Scientist: The target is Fe2+ transport system protein A from Rhodospirillales.

Target sequence: MIDDCNDCCGDTKNDKTLADLKAGEQSTIICISGDDSLKRRLSSMGVVKGTQISLDRKAPLGDPRAYELMGYKLSLRQAEAKQIVIEG

Starting nanobody: QVQLQESGGGLVQAGGSLRLSCAASGRTDGIDTMGWFRQAPGKEREFVAAVKIRNGKTYNADSVKGRFTISRDNAKNTVSLQMNSLKPEDTAVYYCAAIVYDEETGEYEAYWGQGTQVTVSS

Structure prediction before any mutation:
């Protein structure tokens, strides 16, 4: 494999992020593109590679937004959500 | 406060099996979800499996689907991870997590165990 970085978040400008998730959609987290401080904080809440995450169909628009993962709800600022890369 | 204690890790040959266990203690009546995460050296922590305590619904990462099974024990405050068909790529520290609803703040908090090492040799 020419590039073997399986969970690399390097050049992710065109990737879908959690901020792009629409009400009623579900996706899987691929990586976190933010700095180490953000990664540690999100990891402590289970926001890591492989976690399925969704936005309720009736979720209100705004900032922060309540996402659902592993059966519980987590409010994330949209600035944080933009750094959470998800499957497209 | 919730304290989590993992057990059952160890060294196993590829193709083998291990069963991890996690016991929760302290103020456990608010636990909503318990699960397992793992972290290999030089890599970021990743999700493995979780179970919602009230209804038993399970969530599994694609990488372990069909090989790992999470279950809750009779005590409700204990979850187990049956790991079958282990591969060297499963080598990691496995962490138990509990997601607890805090009625005072109206928010969820995560509690983590100290981790248990699983090493799969070829």
């Amino acid at each position: 494999m020419i590039d073997d970085c399986n969970d690399c978040c390097g050049d992710t400008k065109n990737d879908k992020t959690l901020a792009d998730l629409k009400a009623g959609e579900q996706s899987t987290i691929i990586c976190i593109s933010g700095d180490d401080s953000l990664k540690r904080r999100l990891s402590s809440m289970g926001v890591v590679k492989g976690t399925q995450i969704s936005l309720d169909r009736k979720a209100p628009l705004g900032d922060p937004r309540a996402y659902e993962l592993m059966g519980y709800k987590l409010s994330l600022r949209q600035a944080e959500a933009k750094q959470i890369v998800i499957e497209g | 406060q919730v304290q989590l204690q993992e057990s059952g890790g160890g060294l196993v040959q590829a193709g083998g099996s291990l069963r991890l266990s996690c016991a929760a203690s302290g103020r456990t009546d608010g636990i909503d979800t318990m699960g397992w995460f793992r972290q290999a050296p030089g890599k970021e922590r990743e999700f493995v499996a979780a179970v919602k305590i009230r209804n038993g619904k399970t969530y599994n990462a694609d990488s372990v689907k069909g090989r790992f099974t999470i279950s809750r024990d009779n005590a409700k405050n204990t979850v187990s991870l049956q790991m079958n068909s282990l591969k060297p790529e499963d080598t990691a520290v496995y962490y138990c997590a509990a997601i607890v609803y805090d009625e005072e703040t109206g928010e969820y908090e995560a509690y983590w165990g100290q981790g248990t090492q699983v090493t799969v040799s070829s």

All structures and binding outcomes here are computed predictions rather than measurements.

The first trial combines T33I in the binder's CDR1 with Y108T in CDR3. What happens?

Colleague: It ranks far worse. T33 touches target M70 and hydrogen-bonds to its backbone, while Y108 rests against target Y72. Isoleucine lacks the hydroxyl and threonine lacks the ring, but the variant has no reliable pose to show which matters.

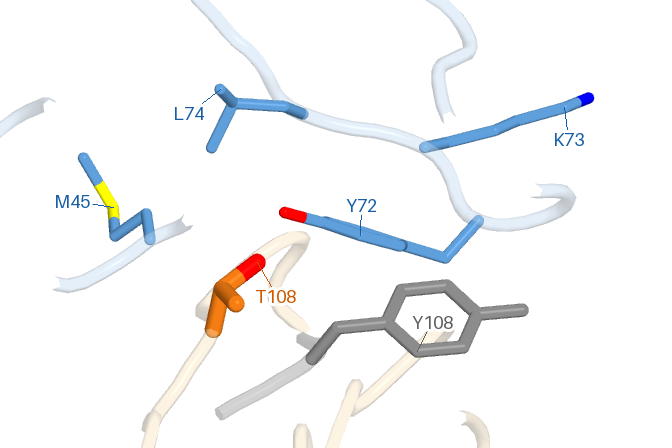
Y108T beside target M45, Y72, K73 and L74, with the old side chain gray, the new one orange and target residues blue. Only one of the repeated predictions is pictured each time, with dashes for its possible hydrogen bonds; a bond that most other predictions lack is treated as absent in the text.

Scientist: What about Y59F in CDR2 with Y108R?

Colleague: Predicted affinity is much lower. Y59 originally lies against target M70. The pair removes its hydroxyl and puts a positive charge at 108, though the new contacts are uncertain.

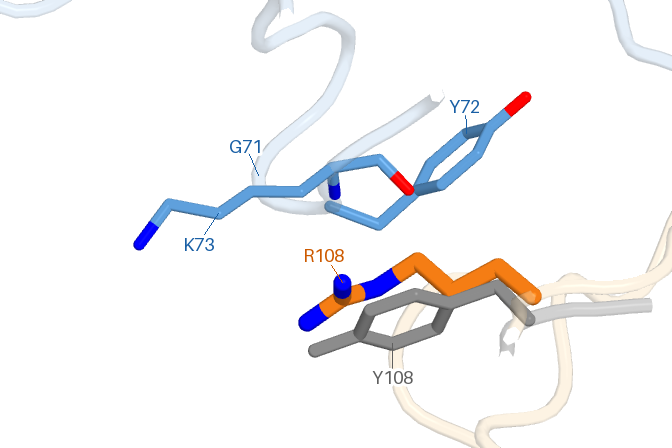
Y108R overlaid on the earlier pose, near target G71, Y72 and K73.

Scientist: And I99V with Y108A, both in CDR3?

Colleague: That ranks worse. Both original side chains touch target Y72, so shrinking them plausibly leaves its ring less covered. No dependable pose confirms this.

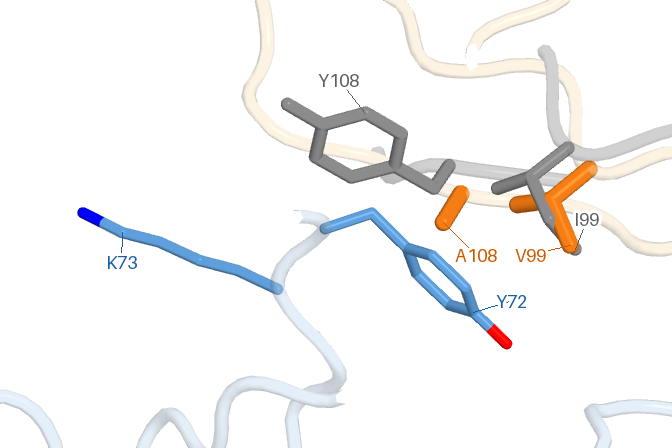
Y108A and I99V near target Y72 and K73.

Scientist: How does K52Y in CDR2 fare with I99L?

Colleague: The pair is predicted to be strongly deleterious. K52 hydrogen-bonds to the backbone of target G71. Tyrosine removes that flexible amine and leucine reshapes the side chain against Y72, but their placement is unresolved.

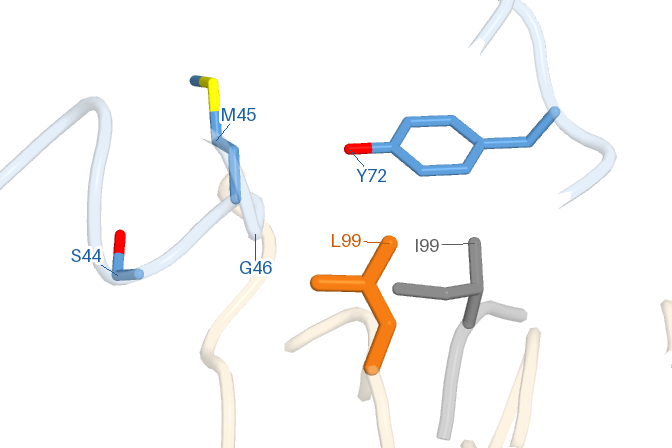
I99L near target S44, M45, G46 and Y72.

Scientist: What does Y108K do alone?

Colleague: It is expected to reduce affinity sharply. The binding arrangement is uncertain, but a flexible, charged chain may be a poor replacement for a flat ring against target Y72.

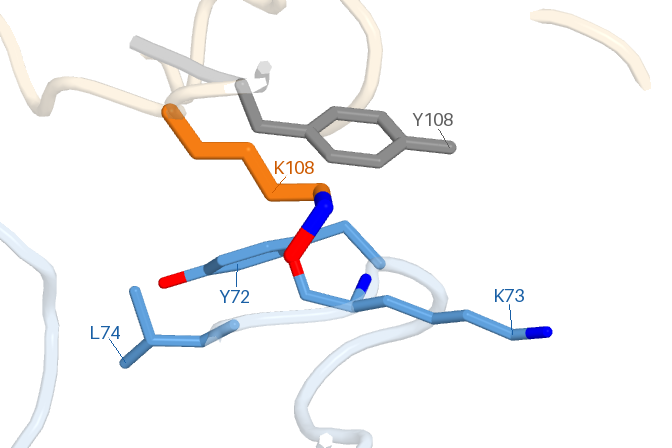
Y108K near target Y72, K73 and L74.

Scientist: Then I99N with Y108F?

Colleague: This ranks worse, again without a trustworthy pose. Phenylalanine keeps a ring at 108, while asparagine makes 99 polar beside target Y72. Either change could be responsible.

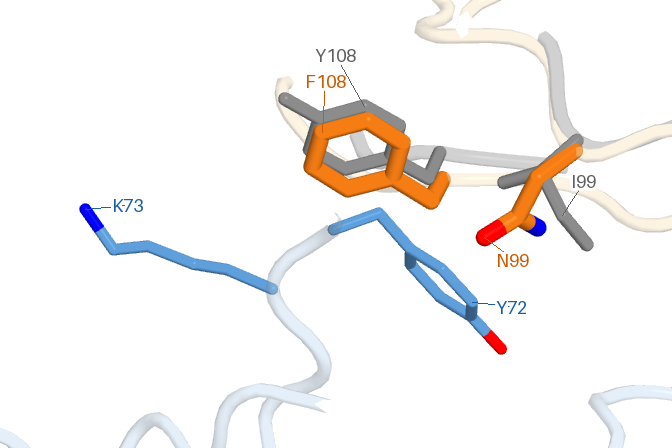
Y108F and I99N overlaid on the earlier pose, near target Y72 and K73.

Scientist: And Y59I with I99T?

Colleague: Predicted affinity drops a long way. Smaller side chains replace those touching target M70 and Y72, which may weaken hydrophobic contact, though the complex cannot be modelled with confidence.

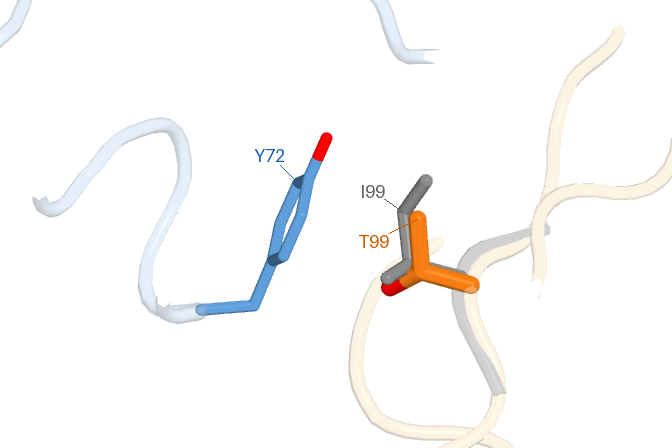
I99T overlaid on the earlier pose, near target Y72.

Scientist: What about I99F?

Colleague: It ranks far better and becomes the baseline. Where isoleucine touches only target Y72, phenylalanine also reaches G46 and M70. The broad ring seems to fill the space between these residues, burying more nonpolar surface. Elsewhere, the backbone of binder E44 gains a hydrogen bond to target D7.

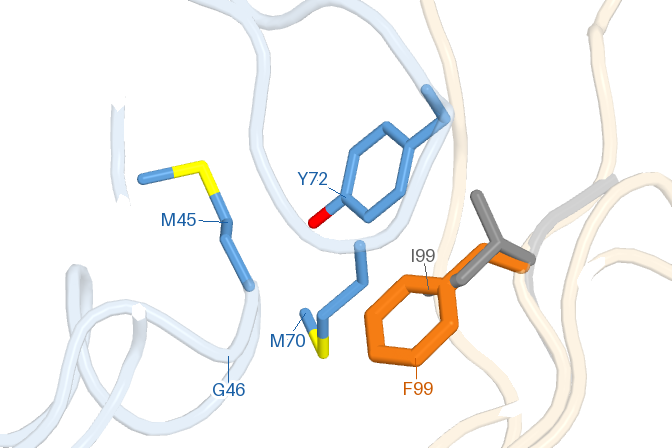
I99F among target M45, G46, M70 and Y72.

Scientist: What do E107K and A110P in CDR3 do to that baseline?

Colleague: They are predicted to be beneficial, and both carry forward. A110 only grazes target S44, whereas proline sits against S44 and M45 in the helix and may also stiffen CDR3. Position 107 has no steady target contact before or after, but its contribution cannot be separated. Binder E44 loses close contact with target K39, and F99 with G46.

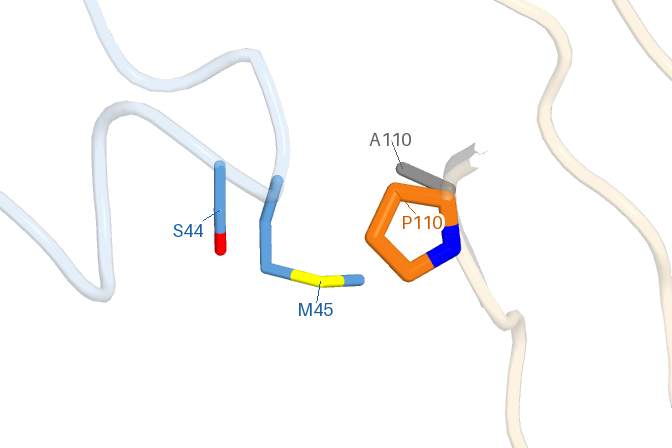
A110P beside target S44 and M45.

Scientist: Next is Y59D.

Colleague: That ranks far worse. In the baseline, Y59 lies along target M70 and G71 and hydrogen-bonds to the G71 backbone. Aspartate loses all this and merely brushes target Q52. It is probably too short and too polar to cover this loop.

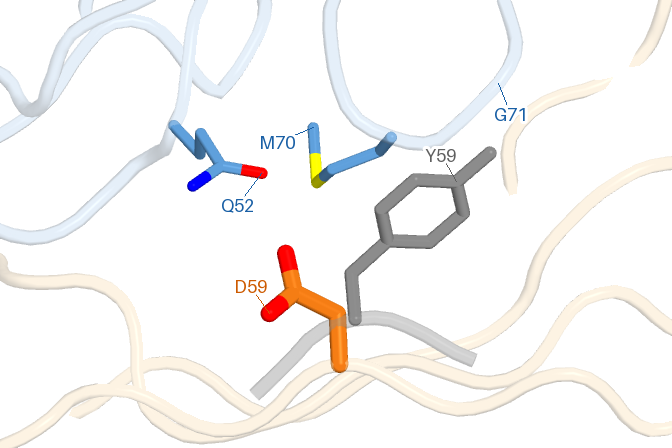
Y59D near target Q52, M70 and G71.

Scientist: And F99M with Y108V?

Colleague: Predicted affinity is lower. F99 now touches target M45, M70 and Y72, but methionine keeps only Y72, which valine at 108 also still touches. Binder T33 loses its snug fit against M70, and Y59 against G71. Hydrophobicity alone appears insufficient, although both rings are removed together.

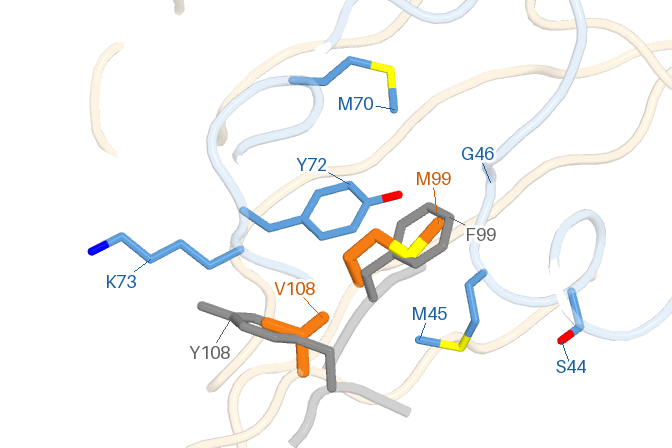
F99M and Y108V near target S44, M45, G46, M70, Y72 and K73.

Scientist: What does K52R do?

Colleague: It is predicted to be neutral, so the baseline stays. Arginine keeps the hydrogen bond to the target G71 backbone and adds some contact with that residue, without evident benefit.

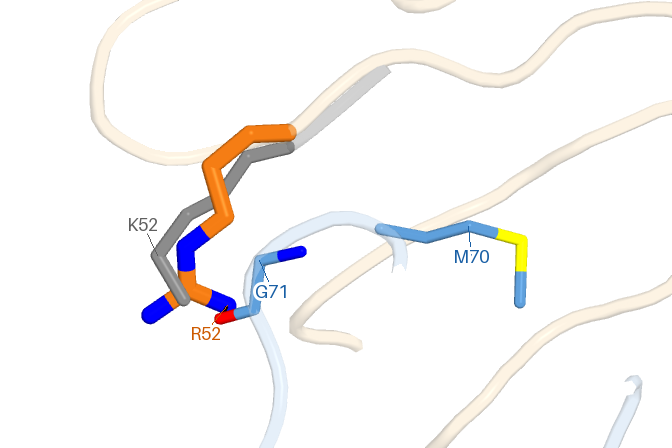
K52R beside target M70 and G71.

Scientist: How about D32E in CDR1 with Y108H?

Colleague: The pair is expected to enhance affinity and joins the baseline. Histidine keeps a ring against target Y72 and adds a hydrogen bond to the K73 backbone, while F99 regains target G46. Position 32 only skims target G71 and Y72 either way. A ring that can bond to the strand is an appealing explanation, but no trial isolates it.

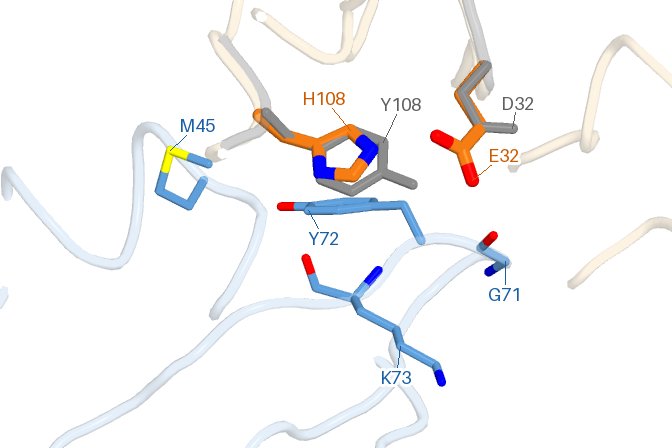
Y108H and D32E near target M45, G71, Y72 and K73.

Scientist: And K52N with T58I in CDR2?

Colleague: The ranking is about the same, and neither is kept. Asparagine preserves the bond to the target G71 backbone, suggesting that charge is dispensable here. Neither residue at 58 steadily touches the target. The hydrogen bonds from binder E44 to D7 and H108 to K73 disappear, so those may not be essential.

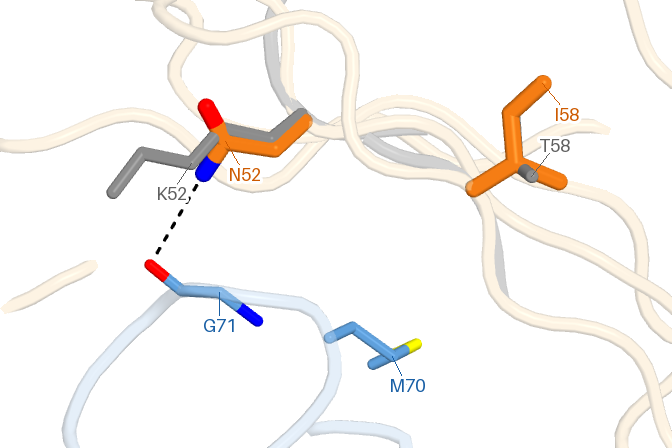
K52N and T58I near target M70 and G71.

Scientist: What about Y59F with F99N?

Colleague: It ranks far worse and yields no reliable pose. Y59 loses the hydroxyl that presumably bonds to target G71, and a small polar amide replaces the ring spanning target M45, G46, M70 and Y72. Both could matter.

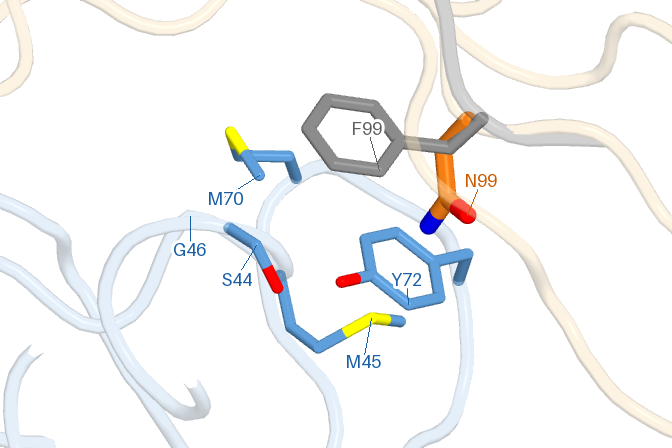
F99N overlaid on the earlier pose, near target S44, M45, G46, M70 and Y72.

Scientist: And A50F in CDR2?

Colleague: Predicted affinity is far lower. Phenylalanine touches target M70 as alanine does, but binder Y59 loses M70, K52 loses its bond to G71, and E44 its bond to D7. The ring probably crowds an already filled space.

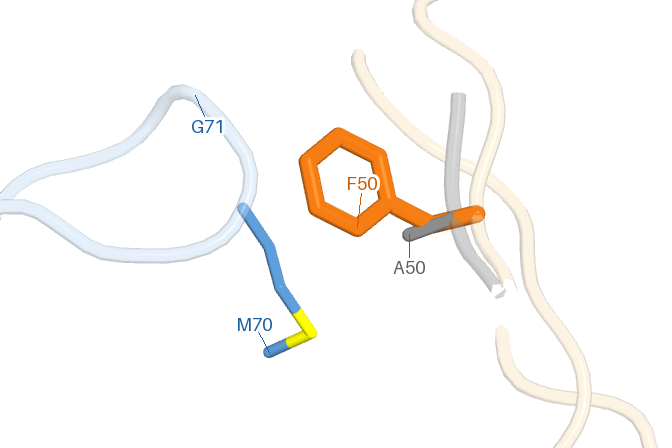
A50F beside target M70 and G71.

Scientist: Which design is best overall?

Colleague: The one carrying D32E, I99F, E107K, Y108H and A110P. It ranks far better than the start and has a confidently predicted interface.

Final sequence: QVQLQESGGGLVQAGGSLRLSCAASGRTDGIETMGWFRQAPGKEREFVAAVKIRNGKTYNADSVKGRFTISRDNAKNTVSLQMNSLKPEDTAVYYCAAFVYDEETGKHEPYWGQGTQVTVSS

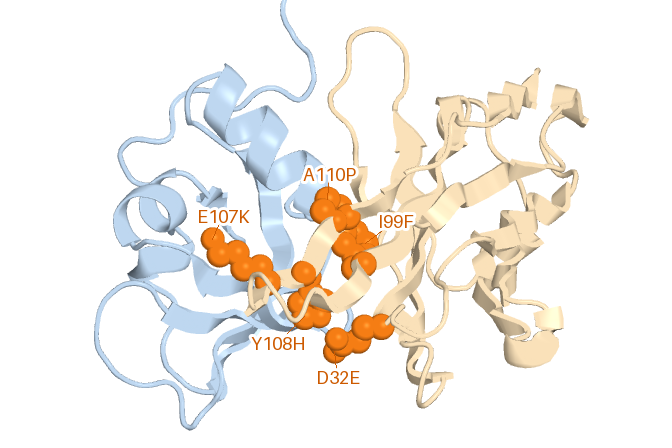
The final complex, with the target pale blue, the binder pale orange and side chains that differ from the start as orange spheres.

Scientist: So what does this target want from a binder?

Colleague: The predictions favor a close, largely nonpolar fit around target M70 and Y72, edged by hydrogen bonds to the target's backbone. The clearest preference is phenylalanine at binder 99, spanning M45, G46, M70 and Y72. Around M70, they favor tyrosine at 59 and a small residue at 50, alongside T33 and framework F37 and F47, with F47 also pairing its backbone with target K49. At 52, lysine, arginine and asparagine can all bond to G71.

Histidine at 108 and proline at 110 are favored too, though each is supported only as part of a pair. Framework W112 against target S44 and the salt bridge from E44 to target K39 complete the edges, untested by substitution. The predictions argue against bulk at 50, aspartate at 59, lysine at 108 and, more tentatively, small or polar side chains at 99.